Seventeen Mutants of an Antibody Against a Thioesterase: Problems and Solutions

The target is an acyl-CoA thioesterase from an unclassified Sediminibacterium, shown here possibly as a single domain.

Target sequence: MNRIKINLPEHFSFSTHLQIRVTDLNYGGHVGNDTVLSLLQEARQQFLQSRGYAELQVESYGLIMADAMVEYKKEMNHLDQIKIEIVATDFDKMGFDLYYKVTIQKNGEEILAVRAKTGMMLFDYQIGKKVSMTDKIIAVLH

Starting binder, an antibody Fv, each chain numbered sequentially from 1: VH: EVQLEQSGAELMKPGASVKISCKATGYIFTNLFIEWIKQRPGHSLEWIGEIIIQLDDTYYNEKVKGKVTFTADASSNTAYMQLSSLTSEDSAVYYCARLFRSSNYWGQGTTLTVSS VL: DIELTQSPATLSVTPGDSVSLSCRASQSISERLHWYQQKSHESPRLLIKYANRLQSGIPSRFSGSGSGTDFTLSINSVETEDFGVYFCQQSVSDPDTFGGGTKLDIK

Here is the predicted structure of the unmutated complex.
Amino acid sequence: MNRIKINLPEHFSFSTHLQIRVTDLNYGGHVGNDTVLSLLQEARQQFLQSRGYAELQVESYGLIMADAMVEYKKEMNHLDQIKIEIVATDFDKMGFDLYYKVTIQKNGEEILAVRAKTGMMLFDYQIGKKVSMTDKIIAVLH
Amino acid sequence: EVQLEQSGAELMKPGASVKISCKATGYIFTNLFIEWIKQRPGHSLEWIGEIIIQLDDTYYNEKVKGKVTFTADASSNTAYMQLSSLTSEDSAVYYCARLFRSSNYWGQGTTLTVSS
Amino acid sequence: DIELTQSPATLSVTPGDSVSLSCRASQSISERLHWYQQKSHESPRLLIKYANRLQSGIPSRFSGSGSGTDFTLSINSVETEDFGVYFCQQSVSDPDTFGGGTKLDIK
């Protein structure tokens, strides 16, 4: 992963808390880059479910991921309590971006660990084609 | 972060066909989305269509149906646009771009000149 | 197709002047309107997305406003590097459409 800088939105509309498990560690003993995307996926699923959706069920459609950008700030270690905040924004004709802020919760403080963005696209899996976003879906994901 | 590199300028005769390439490099892509945009001299920008490279899914502006064919090579993250039955109205600069929300990247443009 | 009408077609100003460029949509597009600058023989450069969100690296003298059908790009105290053509673009539906452009010329 090349060094990148992600500018997060000021406000997030969803948060969840996870604990780093031993199965989240790479063989170097900390959360590796490959596992960060899996943690984001879990948080994304919870976000969608909080809106009555799922990755394969947004009304009659599903989502595909067009791209991902991840900025690593601090290592996460076994038993760390993390918070993942999500917001959907930048809606257009076929999708939206999800921004993620991952912080380690320690001693009453929050330590920035990861900033991330995934580009999501609305997709009709039955016909294998992109579909247009609707005002209903945009309103629900806000 | 993302770079879009297009093939060089083309000088073509009416009735011929031409193929323009657009290679993407940069960050992690799961389903690379490339748009194609035409700009005639002194005119605005016109959306031609788009391709999702990894799915080989194509979408065309109705105005260009039959003129344009998109293809891709997913292993090299390269999109192609072929224009057929060229006329002087096809003379333009053609851009590939990625205008997907916060990702706003443009190729350098490929100038196509069609003259007898 | 959603039509975007830009006015004026050409705007001649002296460096230091403040200007406003208009973009009007044929139907409501909410805030999904984006502004580009294009200099001769160059690719367009994104200035503002979603009506008023200034992009990183763009000078703060640029600003955008509007929602629905009427949008404005403002340049406070034009500099010589600002001359060129400005396009608006909507991202509501296929096909993407662009305005006809406003050429900002030196007086």

Every structure and every outcome below is a model's prediction; none has been measured in an experiment.

Problem 1: The starting binder is the first template. The mutant combines heavy-chain p.Leu32Val + heavy-chain p.Leu55Phe + light-chain p.Ser91Leu, in the binding loops CDR-H1, CDR-H2 and CDR-L3. Leu32 only grazes target Ala66, Leu55 rests against target Phe123, and Ser91 pairs backbone to backbone with target Lys93. Does the trio bring about stronger predicted binding than the template's?

Solution: No, predicted binding weakens. Val32 now rests against Ala66 and Phe55 reaches both Ile64 and Phe123, but Leu91 loses the backbone pairing with Lys93. Heavy-chain Asn31 also gives up some of its hydrogen bonds to the target. Those losses may outweigh the added greasy contact, though the trio cannot be separated. The template stays.

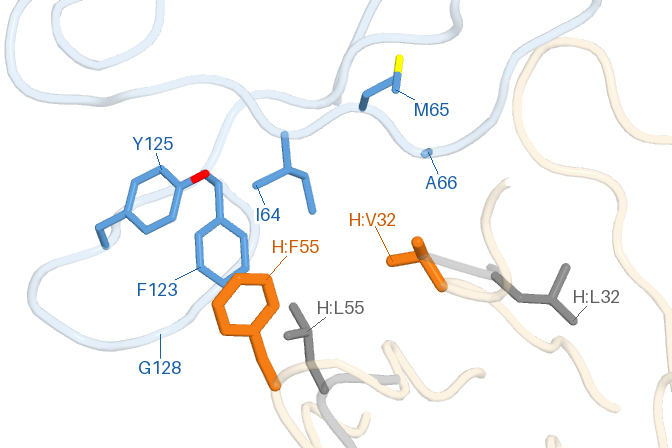
Heavy-chain p.Leu55Phe and p.Leu32Val near target Ile64, Ala66 and Phe123, with the old side chains gray, the new ones orange and the target's residues blue. Throughout, dashed lines are the polar contacts of just the one model drawn; some don't hold up in repeat predictions, and the text doesn't count them.

Problem 2: The substitution is light-chain p.Glu31Lys, in CDR-L1. Glu31 has no lasting contact with the target. Had this change been made, would the binder be expected to hold the target more firmly?

Solution: No, less firmly, by prediction. Lys31 finds no target contact either. The one recorded change is at a distance: heavy-chain Arg101 loses a hydrogen bond to the backbone of target Met120. The contacts do not show how the substitution would cause that. The template stays.

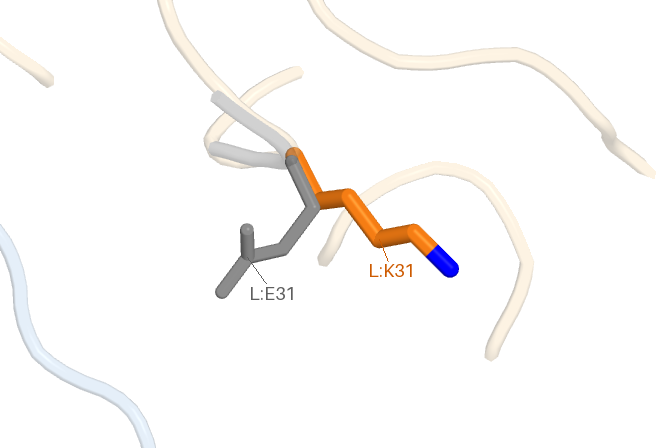
Light-chain p.Glu31Lys, with no target residue close enough to be drawn.

Problem 3: The substitution is heavy-chain p.Glu35Gly, at the end of CDR-H1. Glu35 makes slight contact with target Lys93. Is this mutant predicted to be worse at binding the target than the template?

Solution: Yes, it is predicted to be worse. Gly35 has no side chain and touches nothing on the target. Heavy-chain Asp57 gains a salt bridge with target Lys129, and the backbone of Thr58 a hydrogen bond to the same residue, yet the ranking still falls. A likely reason is the loss of a negative charge near Lys93. The template stays.

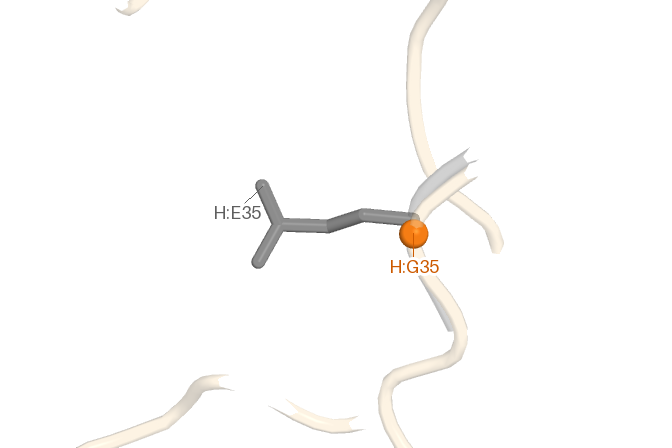
Heavy-chain p.Glu35Gly, with the old binder laid onto the new pose and no target residue close enough to be drawn.

Problem 4: The mutant combines heavy-chain p.Asp57Leu + heavy-chain p.Thr58Lys, both in CDR-H2, with light-chain p.Asp96Arg in CDR-L3. Asp57 lightly touches target Phe123, Gly128 and Lys129; Thr58 lightly touches Lys129; Asp96 forms a salt bridge with target Lys93. Does the trio bring about stronger predicted binding?

Solution: No, predicted binding weakens by a large margin. The model gives no trustworthy placement for this mutant, so its new contacts cannot be read. Charge offers a plausible reason: the trio removes two acids and adds two bases beside target lysines. No single substitution can be blamed. The template stays.

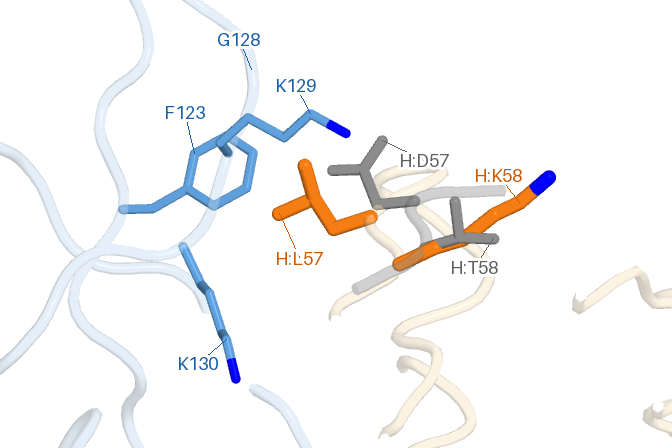
Heavy-chain p.Asp57Leu and p.Thr58Lys laid onto the earlier design's pose, near target Phe123, Gly128, Lys129 and Lys130.

Problem 5: The substitution is heavy-chain p.Ser103Thr, in CDR-H3. Ser103 hydrogen-bonds to target Asp67. With Thr there instead, would the binder be expected to hold on more firmly?

Solution: No, about as firmly as before, by prediction. Thr103 keeps only light contact with Asp67 and Lys117, and the hydrogen bond is no longer seen. That bond probably contributes little, since heavy-chain Arg98 still forms a salt bridge with Asp67. The template stays.

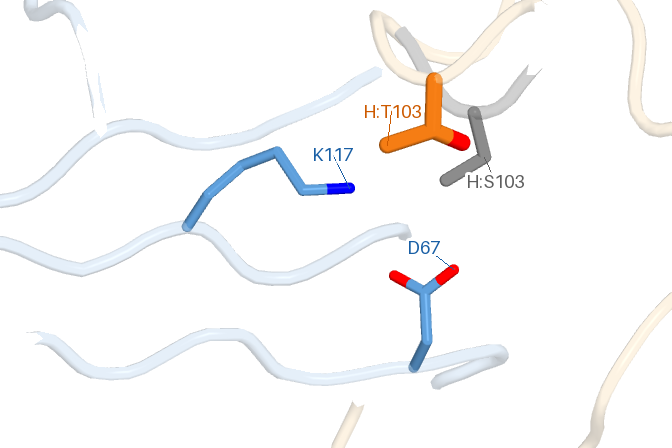
Heavy-chain p.Ser103Thr near target Asp67 and Lys117.

Problem 6: The substitution is light-chain p.Arg53Ser, in CDR-L2. Arg53 forms a salt bridge with target Asp90. Is this mutant predicted to be worse than the template?

Solution: Yes, it is predicted to be far worse. Ser53 is short and uncharged and makes no lasting contact with the target. Heavy-chain Arg101 also loses its contact with target Asp92. The likely reason is the missing positive charge opposite Asp90. The template stays.

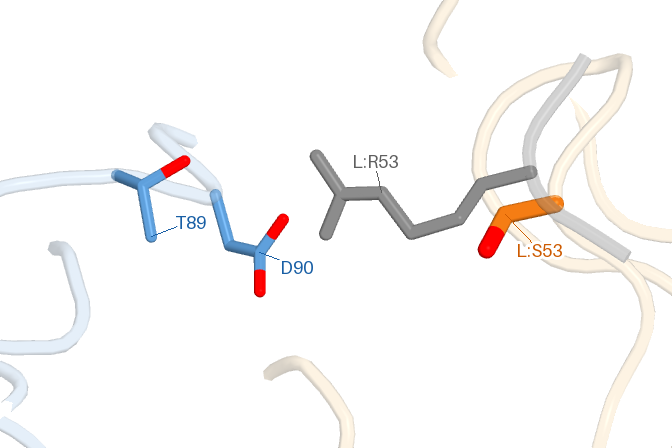
Light-chain p.Arg53Ser near target Thr89 and Asp90.

Problem 7: The substitution is light-chain p.Tyr50Ser, also in CDR-L2. Tyr50 lies against target Asp90 and hydrogen-bonds to its backbone. Does the smaller residue bring about stronger predicted binding?

Solution: No, predicted binding weakens. Ser50 has no steady target contact, and light-chain Ser91 loses its backbone pairing with Lys93. New contacts from heavy-chain Tyr27 and Ile28, to Asp67 and Ala68, do not make up for this. Ser is probably too small to replace what Tyr does at Asp90. The template stays.

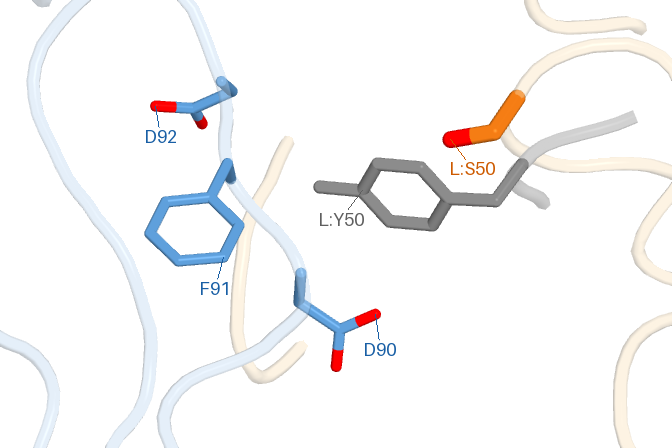
Light-chain p.Tyr50Ser near target Asp90, Phe91 and Asp92.

Problem 8: The substitution is heavy-chain p.Phe33Met, in CDR-H1. Phe33 rests against target Met94. Had Met been placed here, would the binder be expected to hold the target more firmly?

Solution: No, less firmly, by prediction. Met33 turns to target Met121 and Lys130 and leaves Met94. Both side chains are greasy, so the likely loss is the broad, rigid aromatic ring. The template stays.

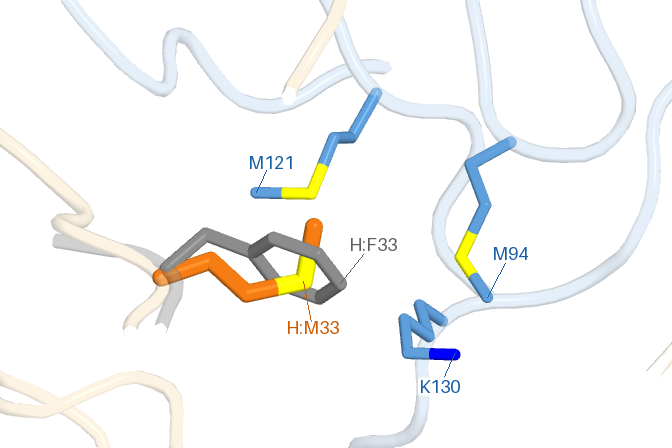
Heavy-chain p.Phe33Met near target Met94, Met121 and Lys130.

Problem 9: The substitution is heavy-chain p.Ser102Asn, in CDR-H3. Ser102 hydrogen-bonds to target Asp97 and Lys117. Is this mutant predicted to be worse at binding than the template?

Solution: Yes, it is predicted to be far worse. Asn102 only brushes Asp97 and Lys117. Around it, heavy-chain Phe33 shifts from Met94 to Ala66 and Met121, Phe100 leaves Gly119, and Arg101 leaves Asp90. The bulkier side chain probably fits poorly in this spot. The template stays.

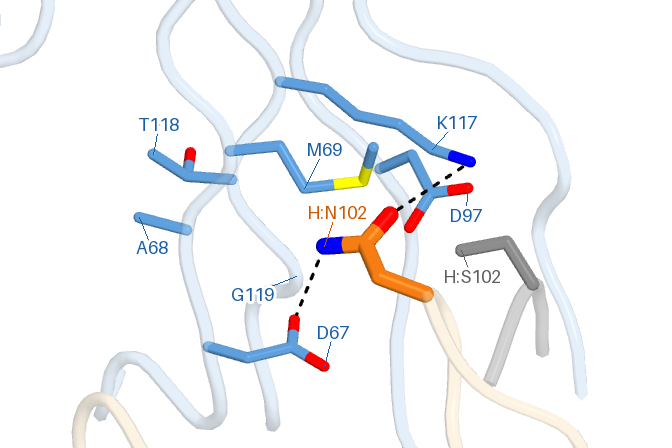
Heavy-chain p.Ser102Asn, with the old binder laid onto the new pose, near target Asp97, Lys117 and Gly119.

Problem 10: The substitution is light-chain p.Tyr50Trp. As before, Tyr50 lies against target Asp90 and hydrogen-bonds to its backbone. Does the larger aromatic residue bring about stronger predicted binding?

Solution: No, predicted binding weakens by a large margin. Trp50 touches both Asp90 and Asp92 but lacks the hydrogen bond to the Asp90 backbone. Light-chain Ser91 again loses its pairing with Lys93. An aromatic ring alone, it seems, is not enough here. The template stays.

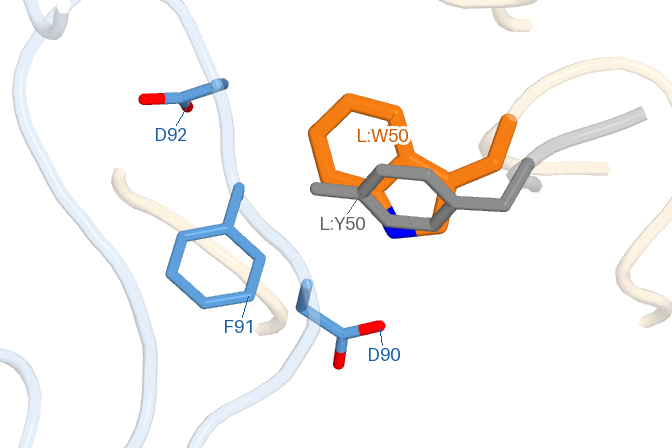
Light-chain p.Tyr50Trp near target Asp90, Phe91 and Asp92.

Problem 11: The substitution is heavy-chain p.Asn31Leu, in CDR-H1. Asn31 lies against target Ile64, pairs through its backbone with Met65 and Ala66, and adds a side-chain hydrogen bond to the Met65 backbone. With Leu there, would the binder be expected to hold on more firmly?

Solution: Yes, more firmly, by prediction. Leu31 rests against both Ile64 and Ala66 and keeps the backbone pairing with Ala66. Several hydrogen bonds disappear, including one from heavy-chain Ser102 to Asp97. A greasy side chain probably suits these greasy neighbors better than a polar one. This mutant becomes the template.

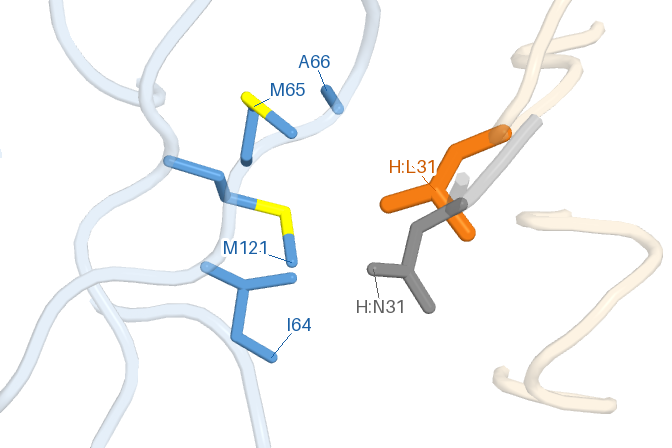
Heavy-chain p.Asn31Leu near target Ile64, Met65, Ala66 and Met121.

Problem 12: The new template, carrying heavy-chain Leu31, receives heavy-chain p.Asp57Gln in CDR-H2. Asp57 lightly touches target Phe123, Gly128 and Lys129. Is this mutant predicted to be worse than the template?

Solution: No, it is predicted to be equivalent. Gln57 gains a side-chain hydrogen bond to the backbone of Gly128 but gives up a negative charge near Lys129. The two effects may roughly cancel. The template stays.

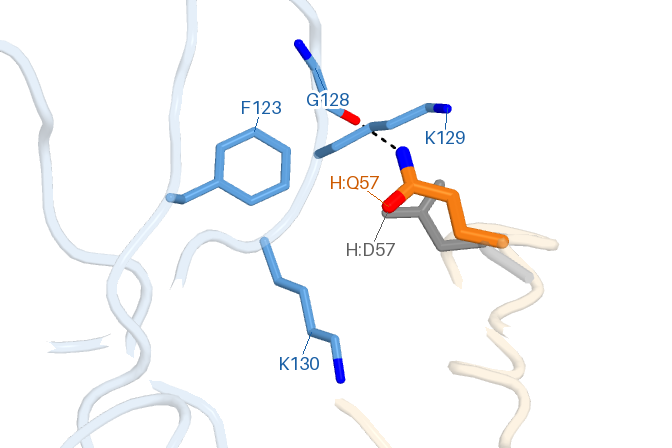
Heavy-chain p.Asp57Gln near target Phe123, Gly128, Lys129 and Lys130.

Problem 13: The substitution is light-chain p.Tyr50Arg. In the present template, Tyr50 lies against target Asp90 and Phe91 and hydrogen-bonds to the backbone of both. Does a positive charge here bring about stronger predicted binding?

Solution: No, predicted binding weakens. Arg50 does form a salt bridge with Asp90, and light-chain Arg32 gains contacts with Phe91 and Asp92. But Tyr50's hydrogen bonds are gone, and heavy-chain Glu50 loses its salt bridge with Lys93. Light-chain Arg53 already supplies a positive charge at Asp90, so a second probably adds little. The template stays.

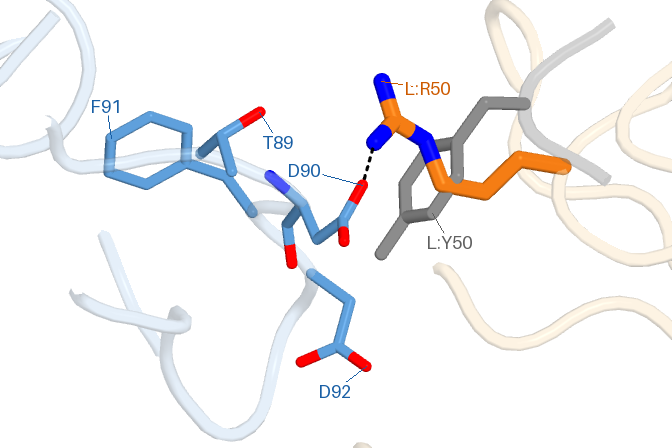
Light-chain p.Tyr50Arg near target Thr89, Asp90, Phe91 and Asp92.

Problem 14: The mutant combines heavy-chain p.Phe29Val + p.Thr30Arg + p.Leu31Asn, all in CDR-H1. Phe29 grazes target Asp67, Thr30 rests against Ala66, and Leu31 holds Ile64 and Ala66. Had all three been made, would the binder be expected to hold the target more firmly?

Solution: No, less firmly, by prediction. Val29 settles against Asp67, Arg30 makes only slight contact, and Asn31 regains its hydrogen bond to the Met65 backbone but loses Ala66. Losing greasy contact at position 31 is a likely factor, though the other two changes may share the cost. The template stays.

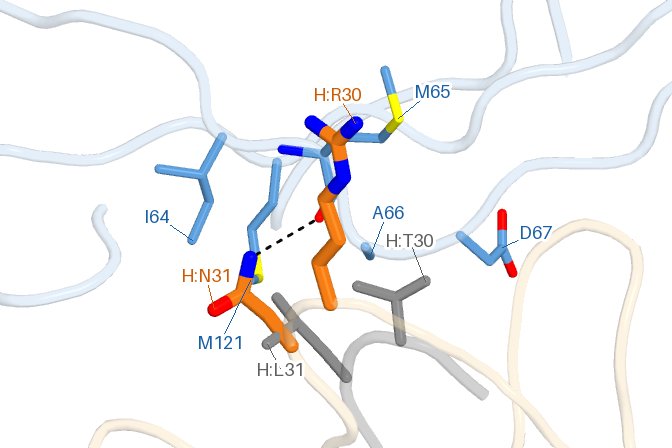
Heavy-chain p.Leu31Asn and p.Thr30Arg near target Ile64, Met65, Ala66, Asp67 and Met121.

Problem 15: The substitution is light-chain p.Ser91Leu, in CDR-L3, this time alone. Ser91 pairs backbone to backbone with target Lys93. Is this mutant predicted to be worse than the template?

Solution: No, it is predicted to be better. Leu91 keeps the pairing with Lys93, which the first mutant lost, and its side chain now also lies against Asp92. The extra contact at no cost to the backbone pairing is the likely reason. This mutant becomes the template.

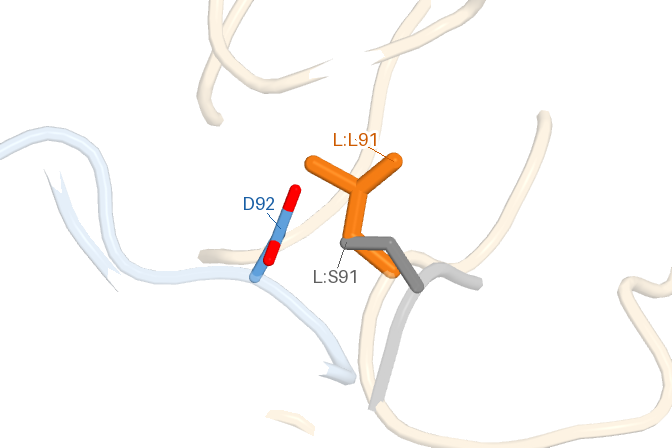
Light-chain p.Ser91Leu near target Asp92.

Problem 16: The mutant combines heavy-chain p.Leu32Val + heavy-chain p.Arg101Thr + light-chain p.Glu31Lys. Leu32 and Glu31 have no steady target contact. Arg101, in CDR-H3, forms salt bridges with target Asp92 and Asp97 and touches Asp90, Gly95 and Phe96 as well. Does the trio bring about stronger predicted binding?

Solution: Yes, stronger binding is predicted. Thr101 gives up the salt bridges but hydrogen-bonds to Asp97 and keeps its backbone bond to Asp92. Val32 and Lys31 still touch nothing. Nearby, heavy-chain Glu35 gains a salt bridge with Lys93, and Phe100 reaches Gly95 and Met121. The smaller Thr may let these neighbors settle closer, but the trio's effects cannot be separated. This mutant becomes the template.

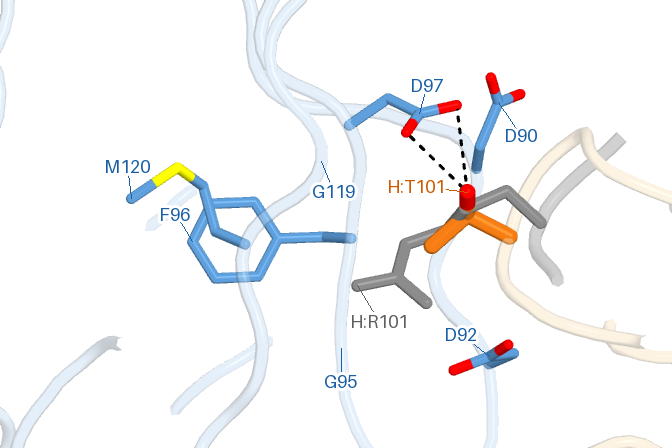
Heavy-chain p.Arg101Thr near target Asp92, Gly95, Phe96 and Asp97.

Problem 17: The substitution is heavy-chain p.Thr101Gly. Thr101 hydrogen-bonds to target Asp97, lies against Gly95, Phe96 and Asp97, and has a backbone bond to Asp92. With Gly there, would the binder be expected to hold on more firmly?

Solution: No, less firmly, by prediction. Gly101 keeps only the backbone bond to Asp92. The Thr side chain therefore seems to earn its place through its contacts around Asp97. The template stays.

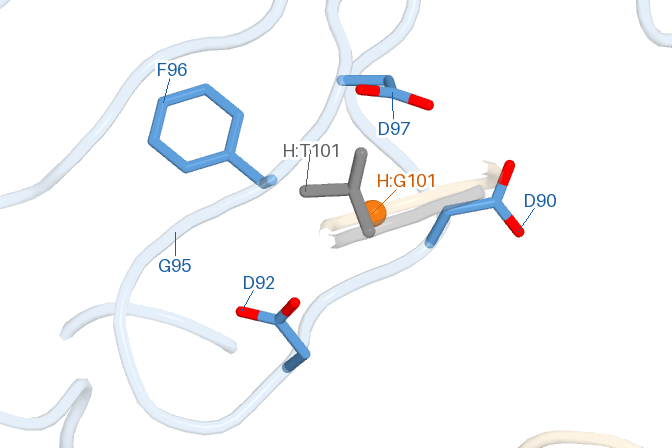
Heavy-chain p.Thr101Gly near target Asp92, Gly95, Phe96 and Asp97.

The best design is therefore the sixteenth mutant, predicted to bind far better than the starting binder. It carries heavy-chain p.Asn31Leu + p.Leu32Val + p.Arg101Thr and light-chain p.Glu31Lys + p.Ser91Leu.

Final sequence: VH: EVQLEQSGAELMKPGASVKISCKATGYIFTLVFIEWIKQRPGHSLEWIGEIIIQLDDTYYNEKVKGKVTFTADASSNTAYMQLSSLTSEDSAVYYCARLFTSSNYWGQGTTLTVSS VL: DIELTQSPATLSVTPGDSVSLSCRASQSISKRLHWYQQKSHESPRLLIKYANRLQSGIPSRFSGSGSGTDFTLSINSVETEDFGVYFCQQLVSDPDTFGGGTKLDIK

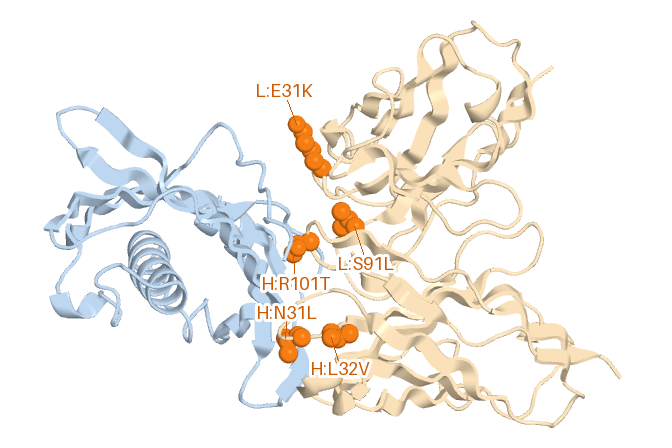
The whole final complex, with the target pale blue, the binder pale orange and the side chains that differ from the start shown as orange spheres.

What does this target want from a binder? On the heavy chain, the predictions favor a greasy residue at position 31, where Leu meets Ile64 and Ala66, and an aromatic Phe at 33. They favor keeping the acid at 35, near Lys93. In CDR-H3, they favor a small Ser at 102 and disfavor Asn. Position 101 does better with Thr than with Gly; Thr's advantage over Arg is less certain, because that change came with two others. Positions 57 and 103 tolerate the single changes tried, to Gln and Thr.

On the light chain, the predictions favor Tyr at 50, since Ser, Trp and Arg all fall short, and Arg at 53, opposite Asp90. Leu at 91 helps when its backbone pairing with Lys93 survives. Asp94 and Asp96 face the target's lysines, so acids look suitable there, though only position 96 was changed, and only in a group.

What to avoid, then, is removing the charge that faces Asp90, putting positive charge beside Lys93 and Lys129, or crowding position 102. Light-chain Lys31 remains unsettled: it is predicted to hurt alone, yet it sits in the best design.